Side-chain replacements in an antibody Fv directed at a DUF5655 protein

The target is a DUF5655 domain-containing protein from Acidaminobacter, possibly a single domain of it: MKGYRYRFNGHGFNLIKVISRIIGSNFEPVFFEDRVEFVNKDGAVFMTLFNDPDNIKLVFRVSVPKLEGVTEAHIETPDGHVNLWTYLGDKVEDAVFLSEIALANYNSHHETEA

The starting Fv has a heavy chain (HC) and a light chain (LC), each numbered sequentially: VH: EVQLVESGGGLVQPGGSLRLSCATSGYTYISYAQHWMRQAPGKGLEWVAGIQTYDGSTSYADSVKGRFTISVDKSKNTLYLQMNSLRAEDTAVYYCARIDIIFTPDFPKIRMVWGQGTLVTVSS VL: DIQMTQSPSSLSASVGDRVTITCRASQDIDYRLNWYQQKPGKAPKLLIYYTNKLASGVPSRFSGSGSGTDYTLTISSLQPEDFATYYCQQSGSGAATFGAGTKVEIK

In silico complex, binder last:
Amino acid sequence: MKGYRYRFNGHGFNLIKVISRIIGSNFEPVFFEDRVEFVNKDGAVFMTLFNDPDNIKLVFRVSVPKLEGVTEAHIETPDGHVNLWTYLGDKVEDAVFLSEIALANYNSHHETEA
Amino acid sequence: EVQLVESGGGLVQPGGSLRLSCATSGYTYISYAQHWMRQAPGKGLEWVAGIQTYDGSTSYADSVKGRFTISVDKSKNTLYLQMNSLRAEDTAVYYCARIDIIFTPDFPKIRMVWGQGTLVTVSS
Amino acid sequence: DIQMTQSPSSLSASVGDRVTITCRASQDIDYRLNWYQQKPGKAPKLLIYYTNKLASGVPSRFSGSGSGTDYTLTISSLQPEDFATYYCQQSGSGAATFGAGTKVEIK
Repeated sequence: MKGYRYRFNGHGFNLIKVISRIIGSNFEPVFFEDRVEFVNKDGAVFMTLFNDPDNIKLVFRVSVPKLEGVTEAHIETPDGHVNLWTYLGDKVEDAVFLSEIALANYNSHHETEA
Repeated sequence: EVQLVESGGGLVQPGGSLRLSCATSGYTYISYAQHWMRQAPGKGLEWVAGIQTYDGSTSYADSVKGRFTISVDKSKNTLYLQMNSLRAEDTAVYYCARIDIIFTPDFPKIRMVWGQGTLVTVSS
Repeated sequence: DIQMTQSPSSLSASVGDRVTITCRASQDIDYRLNWYQQKPGKAPKLLIYYTNKLASGVPSRFSGSGSGTDYTLTISSLQPEDFATYYCQQSGSGAATFGAGTKVEIK
């Protein structure tokens, strides 16, 4: 796990545990003032963890199971579209579960490119 | 700040080959898609080719299919356009462009970044 | 390929004018229409995508509308920096195609 010195509002310790559970795959955390992005070496982001004052907020590039707090968004782009899945909730175990599923789904979707 | 720099343009005879490069510098949040566009002197814009960075799927304009190949070298963060069997009508300024998705707490934003172009002249 | 017919090919306008540029596709493109601005010697700049969504950093005086085959770019109050050539582009099927451009000139 790469070193981090980041604190999120009230969730920092537990969210760092979530982050550390998925670091060590093909993704590295990149820290911003308001969020952490998990990027591969090509710059693709499979997941973003926002520094939300009241909730755990995650945005995924791949589908995740429909748990309480999960919504899907459709975003148009200049050359097509992308779907995003957002978790907004307060359960660390759900955030960990969703993050692990998202990573597995991302890797399954992208392994045919290697 | 993200910058794109094209290189590899120049003068080439009909039937020749040329490889364009587009180097990316600066930090990028998401490389969603990358494209080559071109503009003949005094003419409008034309899309040439595209690649989806995360799955590698490619697409081409009919005018270049079978002659041009778009590719990415992930280790060099560089986009390429291999141009074979060049014709006079391929004479243009070639631009690379990136579509980035920037996640914010409220709403994802779309950013498109362009290079400044490289001139390809196909002439006897 | 989808043909894009852009009109007018040029227009003259004064600072403060409301400017409207139209783009017609040869078939339904389902809102997948972008607008670009290009100044001489410069790379193009994305203004609007998916009919009416402003790209990052684009002033709110630019707006887009349309559906089906007919689409419009509007500049509500023309500014000195808006004198440029504008291109529409469809991206709804395979190959993307551009209109021929509209040159906006000072009157």

Nothing here rests on measurement; every structure and every effect on binding is predicted.

The first step makes two replacements, HC Tyr32→Phe and LC Tyr49→Trp, and the variant is predicted to bind less tightly than the starting design. HC Tyr32, in CDR-H1, lies against target Thr77 and Val82 and hydrogen-bonds to the backbone of His81. LC Tyr49, a framework residue, covers target Glu76, Thr77 and Pro78. The variant cannot be placed reliably, so the lost hydroxyl and the larger ring are both possible causes. The starting sequence remains the working design.

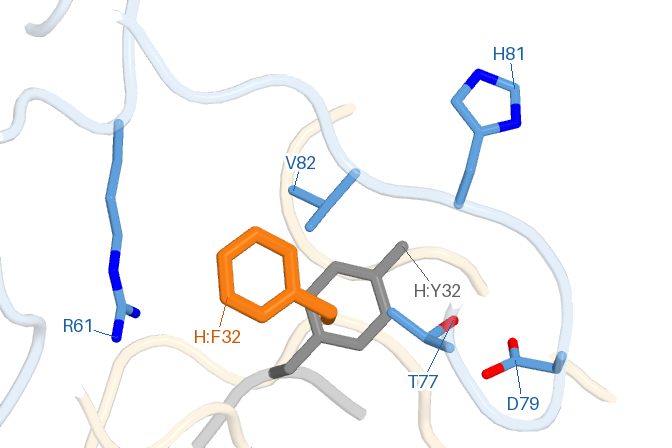
HC Tyr32→Phe near target Thr77, His81 and Val82, with the old side chain gray, the new one orange and target residues blue. Throughout, dashed lines are the polar contacts of just the one model drawn; the text goes by what most predictions agree on, which may be fewer bonds.

From what the model says, HC Tyr27→Arg with HC Tyr54→Asp likely has little effect on binding. The CDR-H1 arginine keeps the tyrosine's contact with target Phe32 but brings a like charge near target Arg35. The CDR-H2 aspartate gives up the contact with target His110. Neither tyrosine seems essential in this pose, and the working design is unchanged.

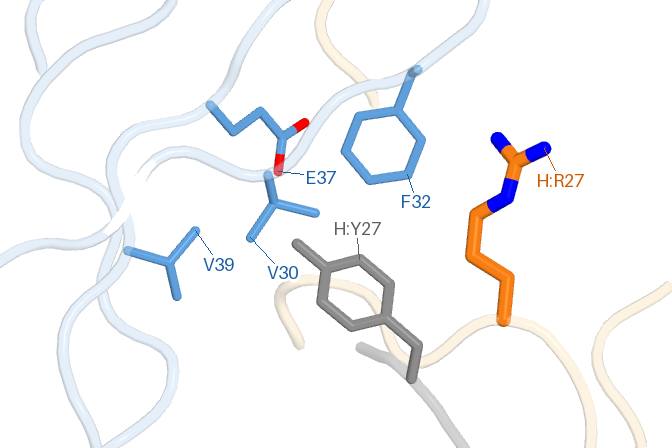
HC Tyr27→Arg beside target Val30, Phe32, Glu37 and Val39.

The binder is next altered by HC Ile99→Val and LC Arg32→Ser. Its predicted grip is thereby loosened. HC Ile99, in CDR-H3, rests on target Pro78 and Asp79, while LC Arg32, in CDR-L1, forms a salt bridge with target Glu76 and a hydrogen bond to the Gly80 backbone. Both replacements shorten side chains that reach the same loop, which may explain why no dependable pose emerges. Neither is kept.

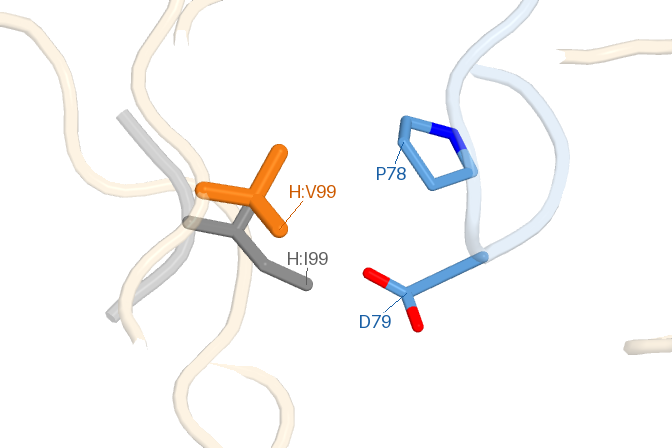
HC Ile99→Val beside target Pro78 and Asp79.

With HC Ser31→Gln and HC Thr104→Phe in place, the binder appears in the model to match the working design. The CDR-H1 serine has no steady partner, and glutamine only grazes target Arg61. In CDR-H3, a faint contact with target Phe50 gives way to a faint one with Lys57. The added bulk apparently finds little to hold, and is not retained.

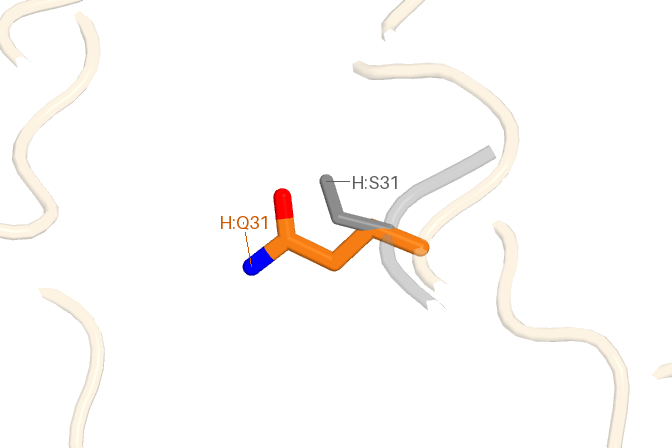
HC Ser31→Gln, with the old binder laid onto the new pose and no target residue close enough to draw.

For HC Tyr27→Trp together with LC Tyr50→Arg, predicted binding goes down. The original rings lie on target Phe32 and, from CDR-L2, on target Glu76. Arginine might seem a natural partner for that glutamate, but the variant has no trustworthy pose and the contacts do not explain the loss. The pair is dropped.

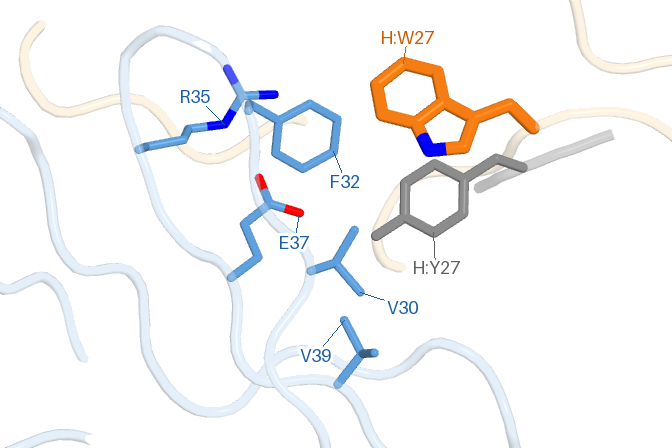
HC Tyr27→Trp, laid onto the earlier pose, near target Phe32, Arg35 and Glu37.

The variant carrying HC Tyr54→Val and LC Tyr49→Val is expected to bind less tightly than the working design. Small branched side chains replace the rings that meet target His110 and the Glu76–Pro78 stretch, and the binding mode becomes uncertain. Since HC position 54 tolerates aspartate, lost coverage at LC position 49 is the likelier cause, though it is not isolated. Both tyrosines stay.

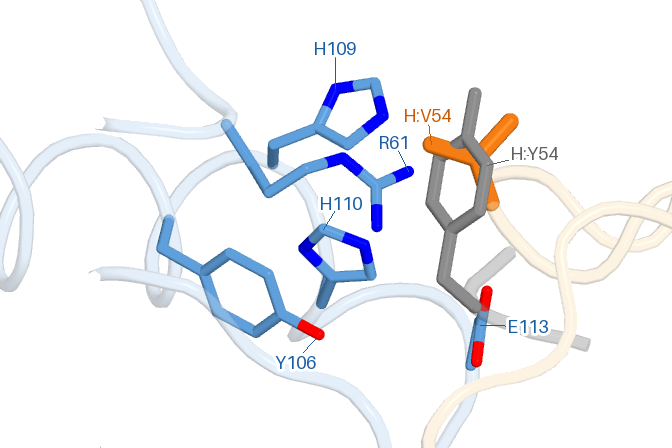
HC Tyr54→Val, laid onto the earlier pose, near target Arg61, Tyr106, His109 and His110.

According to the model, HC Gln52→Lys with HC Pro108→Trp probably leaves binding much as it is. In CDR-H2, lysine only brushes target Asp79, as glutamine does, and forms no salt bridge. In CDR-H3, tryptophan keeps the proline's contact with target Ile75 and adds Ala73, while HC Phe103 picks up target Phe50. The extra contacts bring no evident advantage, and the working design stands.

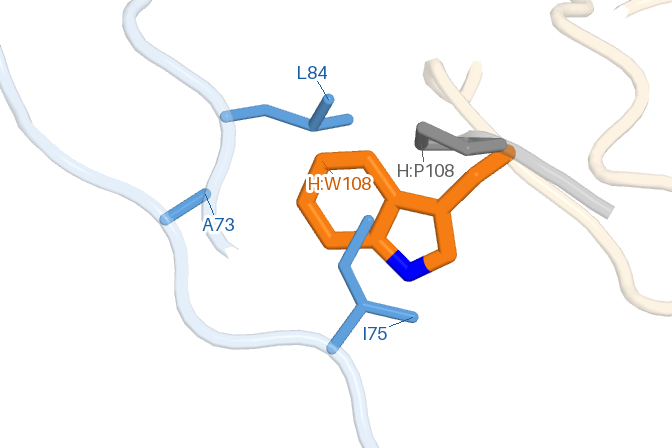
HC Pro108→Trp beside target Ala73, Ile75 and Leu84.

The next step introduces HC Tyr27→Val and HC Gln52→Arg, and the computed grip stays about the same. Valine loses target Phe32, and arginine merely skims target Asp79 and His81. The pose shifts: HC Ile30 gains a backbone hydrogen bond with target Gly43 and a contact with Ala44, and HC Phe103 reaches target Phe50. Gains and losses may cancel; the pair is not carried forward.

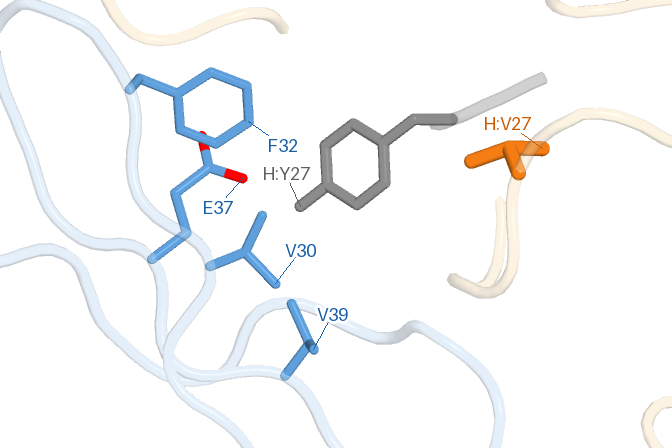
HC Tyr27→Val near target Val30, Phe32, Glu37 and Val39.

With HC Ile99→Glu and LC Ser91→Thr, the binder is predicted to underperform the working design. Glutamate puts a negative charge where isoleucine meets target Pro78 and Asp79. Threonine adds a methyl group to the CDR-L3 serine that hydrogen-bonds to the backbone of target Pro78. Repulsion or crowding is plausible, but no reliable pose is available to distinguish them. Both are discarded.

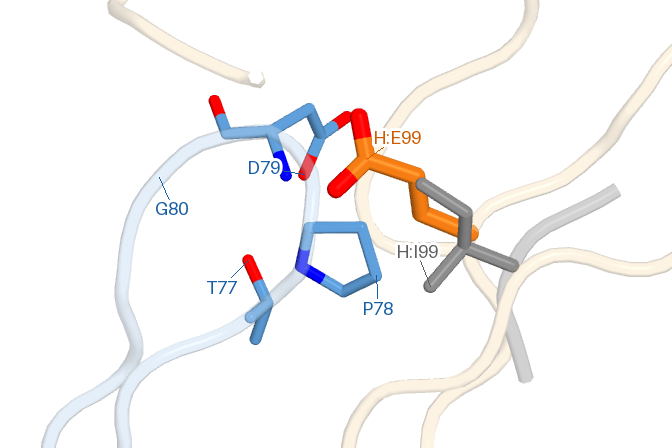
HC Ile99→Glu, laid onto the earlier pose, beside target Pro78 and Asp79.

On making HC Asp55→Asn and LC Tyr49→Phe, computed binding falls. The CDR-H2 aspartate has only a marginal contact with target His110, and phenylalanine preserves the ring that covers target Glu76 to Pro78. Yet the model cannot settle on a complex. The tyrosine hydroxyl or the aspartate charge may matter in a way the contacts do not reveal, and both remain.

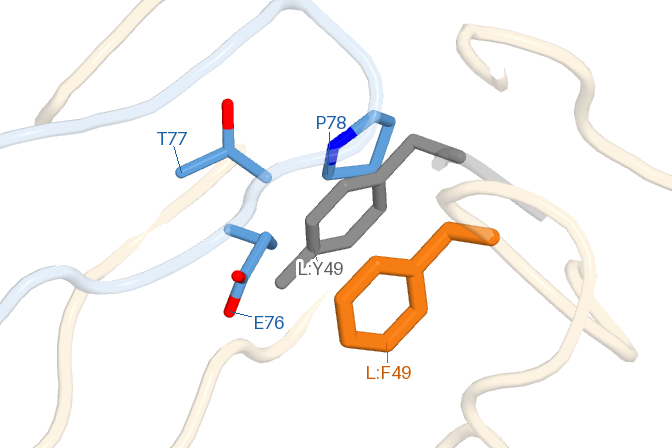
LC Tyr49→Phe beside target Glu76, Thr77 and Pro78.

The variant combining LC Arg32→Ser and LC Tyr49→Trp is predicted to bind less tightly than the working design. It removes the salt bridge to target Glu76 and enlarges the ring beside that residue, and again the pose is uncertain. Each replacement has appeared in a weaker variant before, but never alone, so the blame cannot be divided. Neither is adopted.

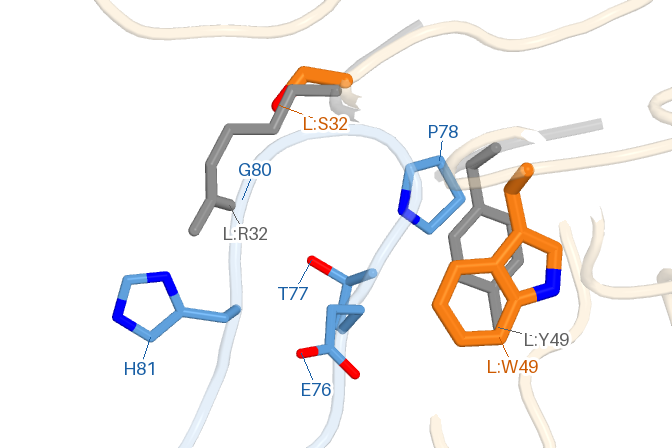
LC Tyr49→Trp and LC Arg32→Ser near target Glu76, Thr77, Pro78 and Gly80.

From the model's account, HC Thr104→Pro with HC Pro105→Phe likely enhances binding greatly. In CDR-H3, the threonine hardly reaches target Phe50, whereas the new proline sits on Val59. The old HC Pro105 contacts target Asp34 and Phe50 and makes a backbone hydrogen bond to Lys57; phenylalanine instead spreads over Phe50, Lys57, Leu58, Val59 and Thr86. An aromatic ring suits this largely nonpolar strand surface, and the proline may brace the loop, although their contributions are not separated.

Elsewhere, HC Tyr27 moves from target Phe32 to hydrogen-bond with Asp34, and HC Thr28 bonds to target Arg35. HC Ile99 loses target Asp79, and LC Arg32 loses its salt bridge, which is thus apparently dispensable here. This variant becomes the working design.

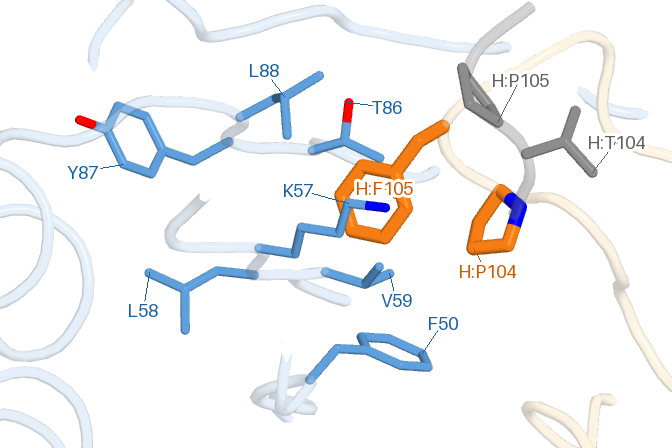
HC Pro105→Phe and HC Thr104→Pro near target Phe50, Lys57, Val59 and Thr86, with the old binder laid onto the new pose.

The binder is then altered by HC Tyr29→Glu and LC Tyr50→Lys. Its predicted grip is thereby tightened considerably. In CDR-H1, a glancing contact with target Arg35 becomes a hydrogen bond from the backbone of HC Glu29. LC Lys50 turns simple packing on target Glu76 into a salt bridge and also bonds to the Gly80 backbone, the roles first held by LC Arg32. Arginine at LC position 50 belonged to a weaker variant, with another partner and background, so charge alone is no guarantee.

Target Asp79 exchanges its hydrogen bond from HC His35 for one from HC Tyr32 and gains contact with LC Ser91, while HC Asp55 settles on target His110. Both replacements enter the working design and share the credit.

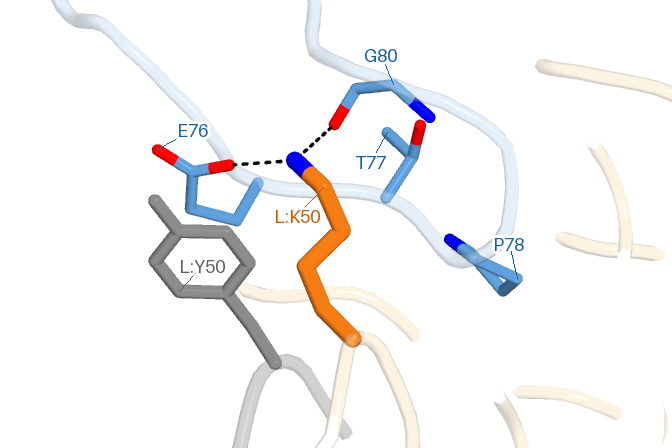
LC Tyr50→Lys beside target Glu76, Thr77, Pro78 and Gly80.

With HC Tyr32→Leu and HC Pro104→Thr in place, the modelled binder falls far short of the working design. The tyrosine now hydrogen-bonds to target Thr77 and Asp79 and touches Val82; leucine has no group to make those bonds. The reversion removes the proline lying on target Phe50 and Val59. Either loss could explain the absence of a credible pose, and neither replacement is kept.

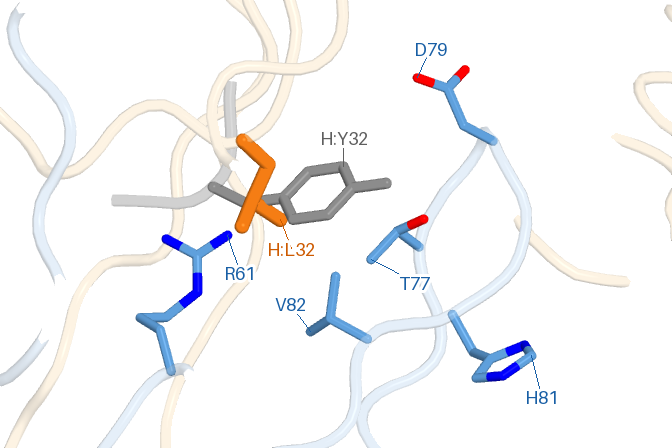
HC Tyr32→Leu near target Thr77, Asp79, His81 and Val82.

For HC Gly56→Ala with HC Pro104→Tyr, predicted binding goes down sharply. The CDR-H2 alanine makes fuller contact with target Asp42 and Ala44 than glycine does. The tyrosine, however, finds no steady partner where proline meets target Phe50 and Val59, and HC Phe105 loses target Phe50 and Lys57. HC Gln52 also loses its hydrogen bond to target Asp79. New contacts from HC His35, HC Phe103 and LC Lys50 apparently do not compensate. The pattern suggests that the proline positions its neighbor's ring, and the working design is retained.

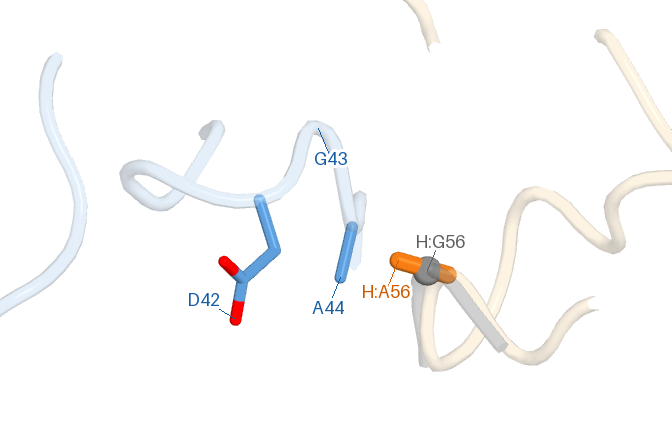
HC Gly56→Ala beside target Asp42, Gly43 and Ala44.

The best design overall, predicted to bind far more tightly than the start, carries HC Tyr29→Glu, HC Thr104→Pro, HC Pro105→Phe and LC Tyr50→Lys: VH: EVQLVESGGGLVQPGGSLRLSCATSGYTEISYAQHWMRQAPGKGLEWVAGIQTYDGSTSYADSVKGRFTISVDKSKNTLYLQMNSLRAEDTAVYYCARIDIIFPFDFPKIRMVWGQGTLVTVSS VL: DIQMTQSPSSLSASVGDRVTITCRASQDIDYRLNWYQQKPGKAPKLLIYKTNKLASGVPSRFSGSGSGTDYTLTISSLQPEDFATYYCQQSGSGAATFGAGTKVEIK

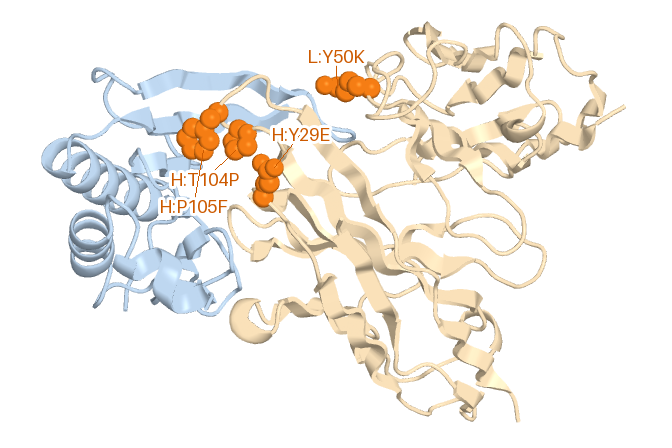
The final complex, with the target pale blue, the binder pale orange and the side chains that differ from the start as orange spheres.

The predictions favor a binder that holds two main regions of this target. The strand surface around Phe50 and Val59 takes nonpolar side chains: proline at HC 104 and phenylalanine at HC 105, supported by HC Ile30. The stretch from Glu76 to Gly80 takes a mixture: lysine at LC 50 for Glu76, hydrogen bonds from HC Tyr32 and HC Gln52 for Asp79, and close cover of Pro78 by HC Ile99, LC Tyr49 and LC Ser91. At the margins, HC Thr28 and HC Glu29 hydrogen-bond to target Arg35, and HC Tyr54 lies against target Arg61, Val62, Tyr106 and His110.

The predictions argue against replacing HC Tyr32, HC Ile99, LC Tyr49 or, once installed, HC Pro104: every variant doing so is modelled as weaker, though always with a second replacement present. They also give no reason to add bulk or charge that only grazes the target.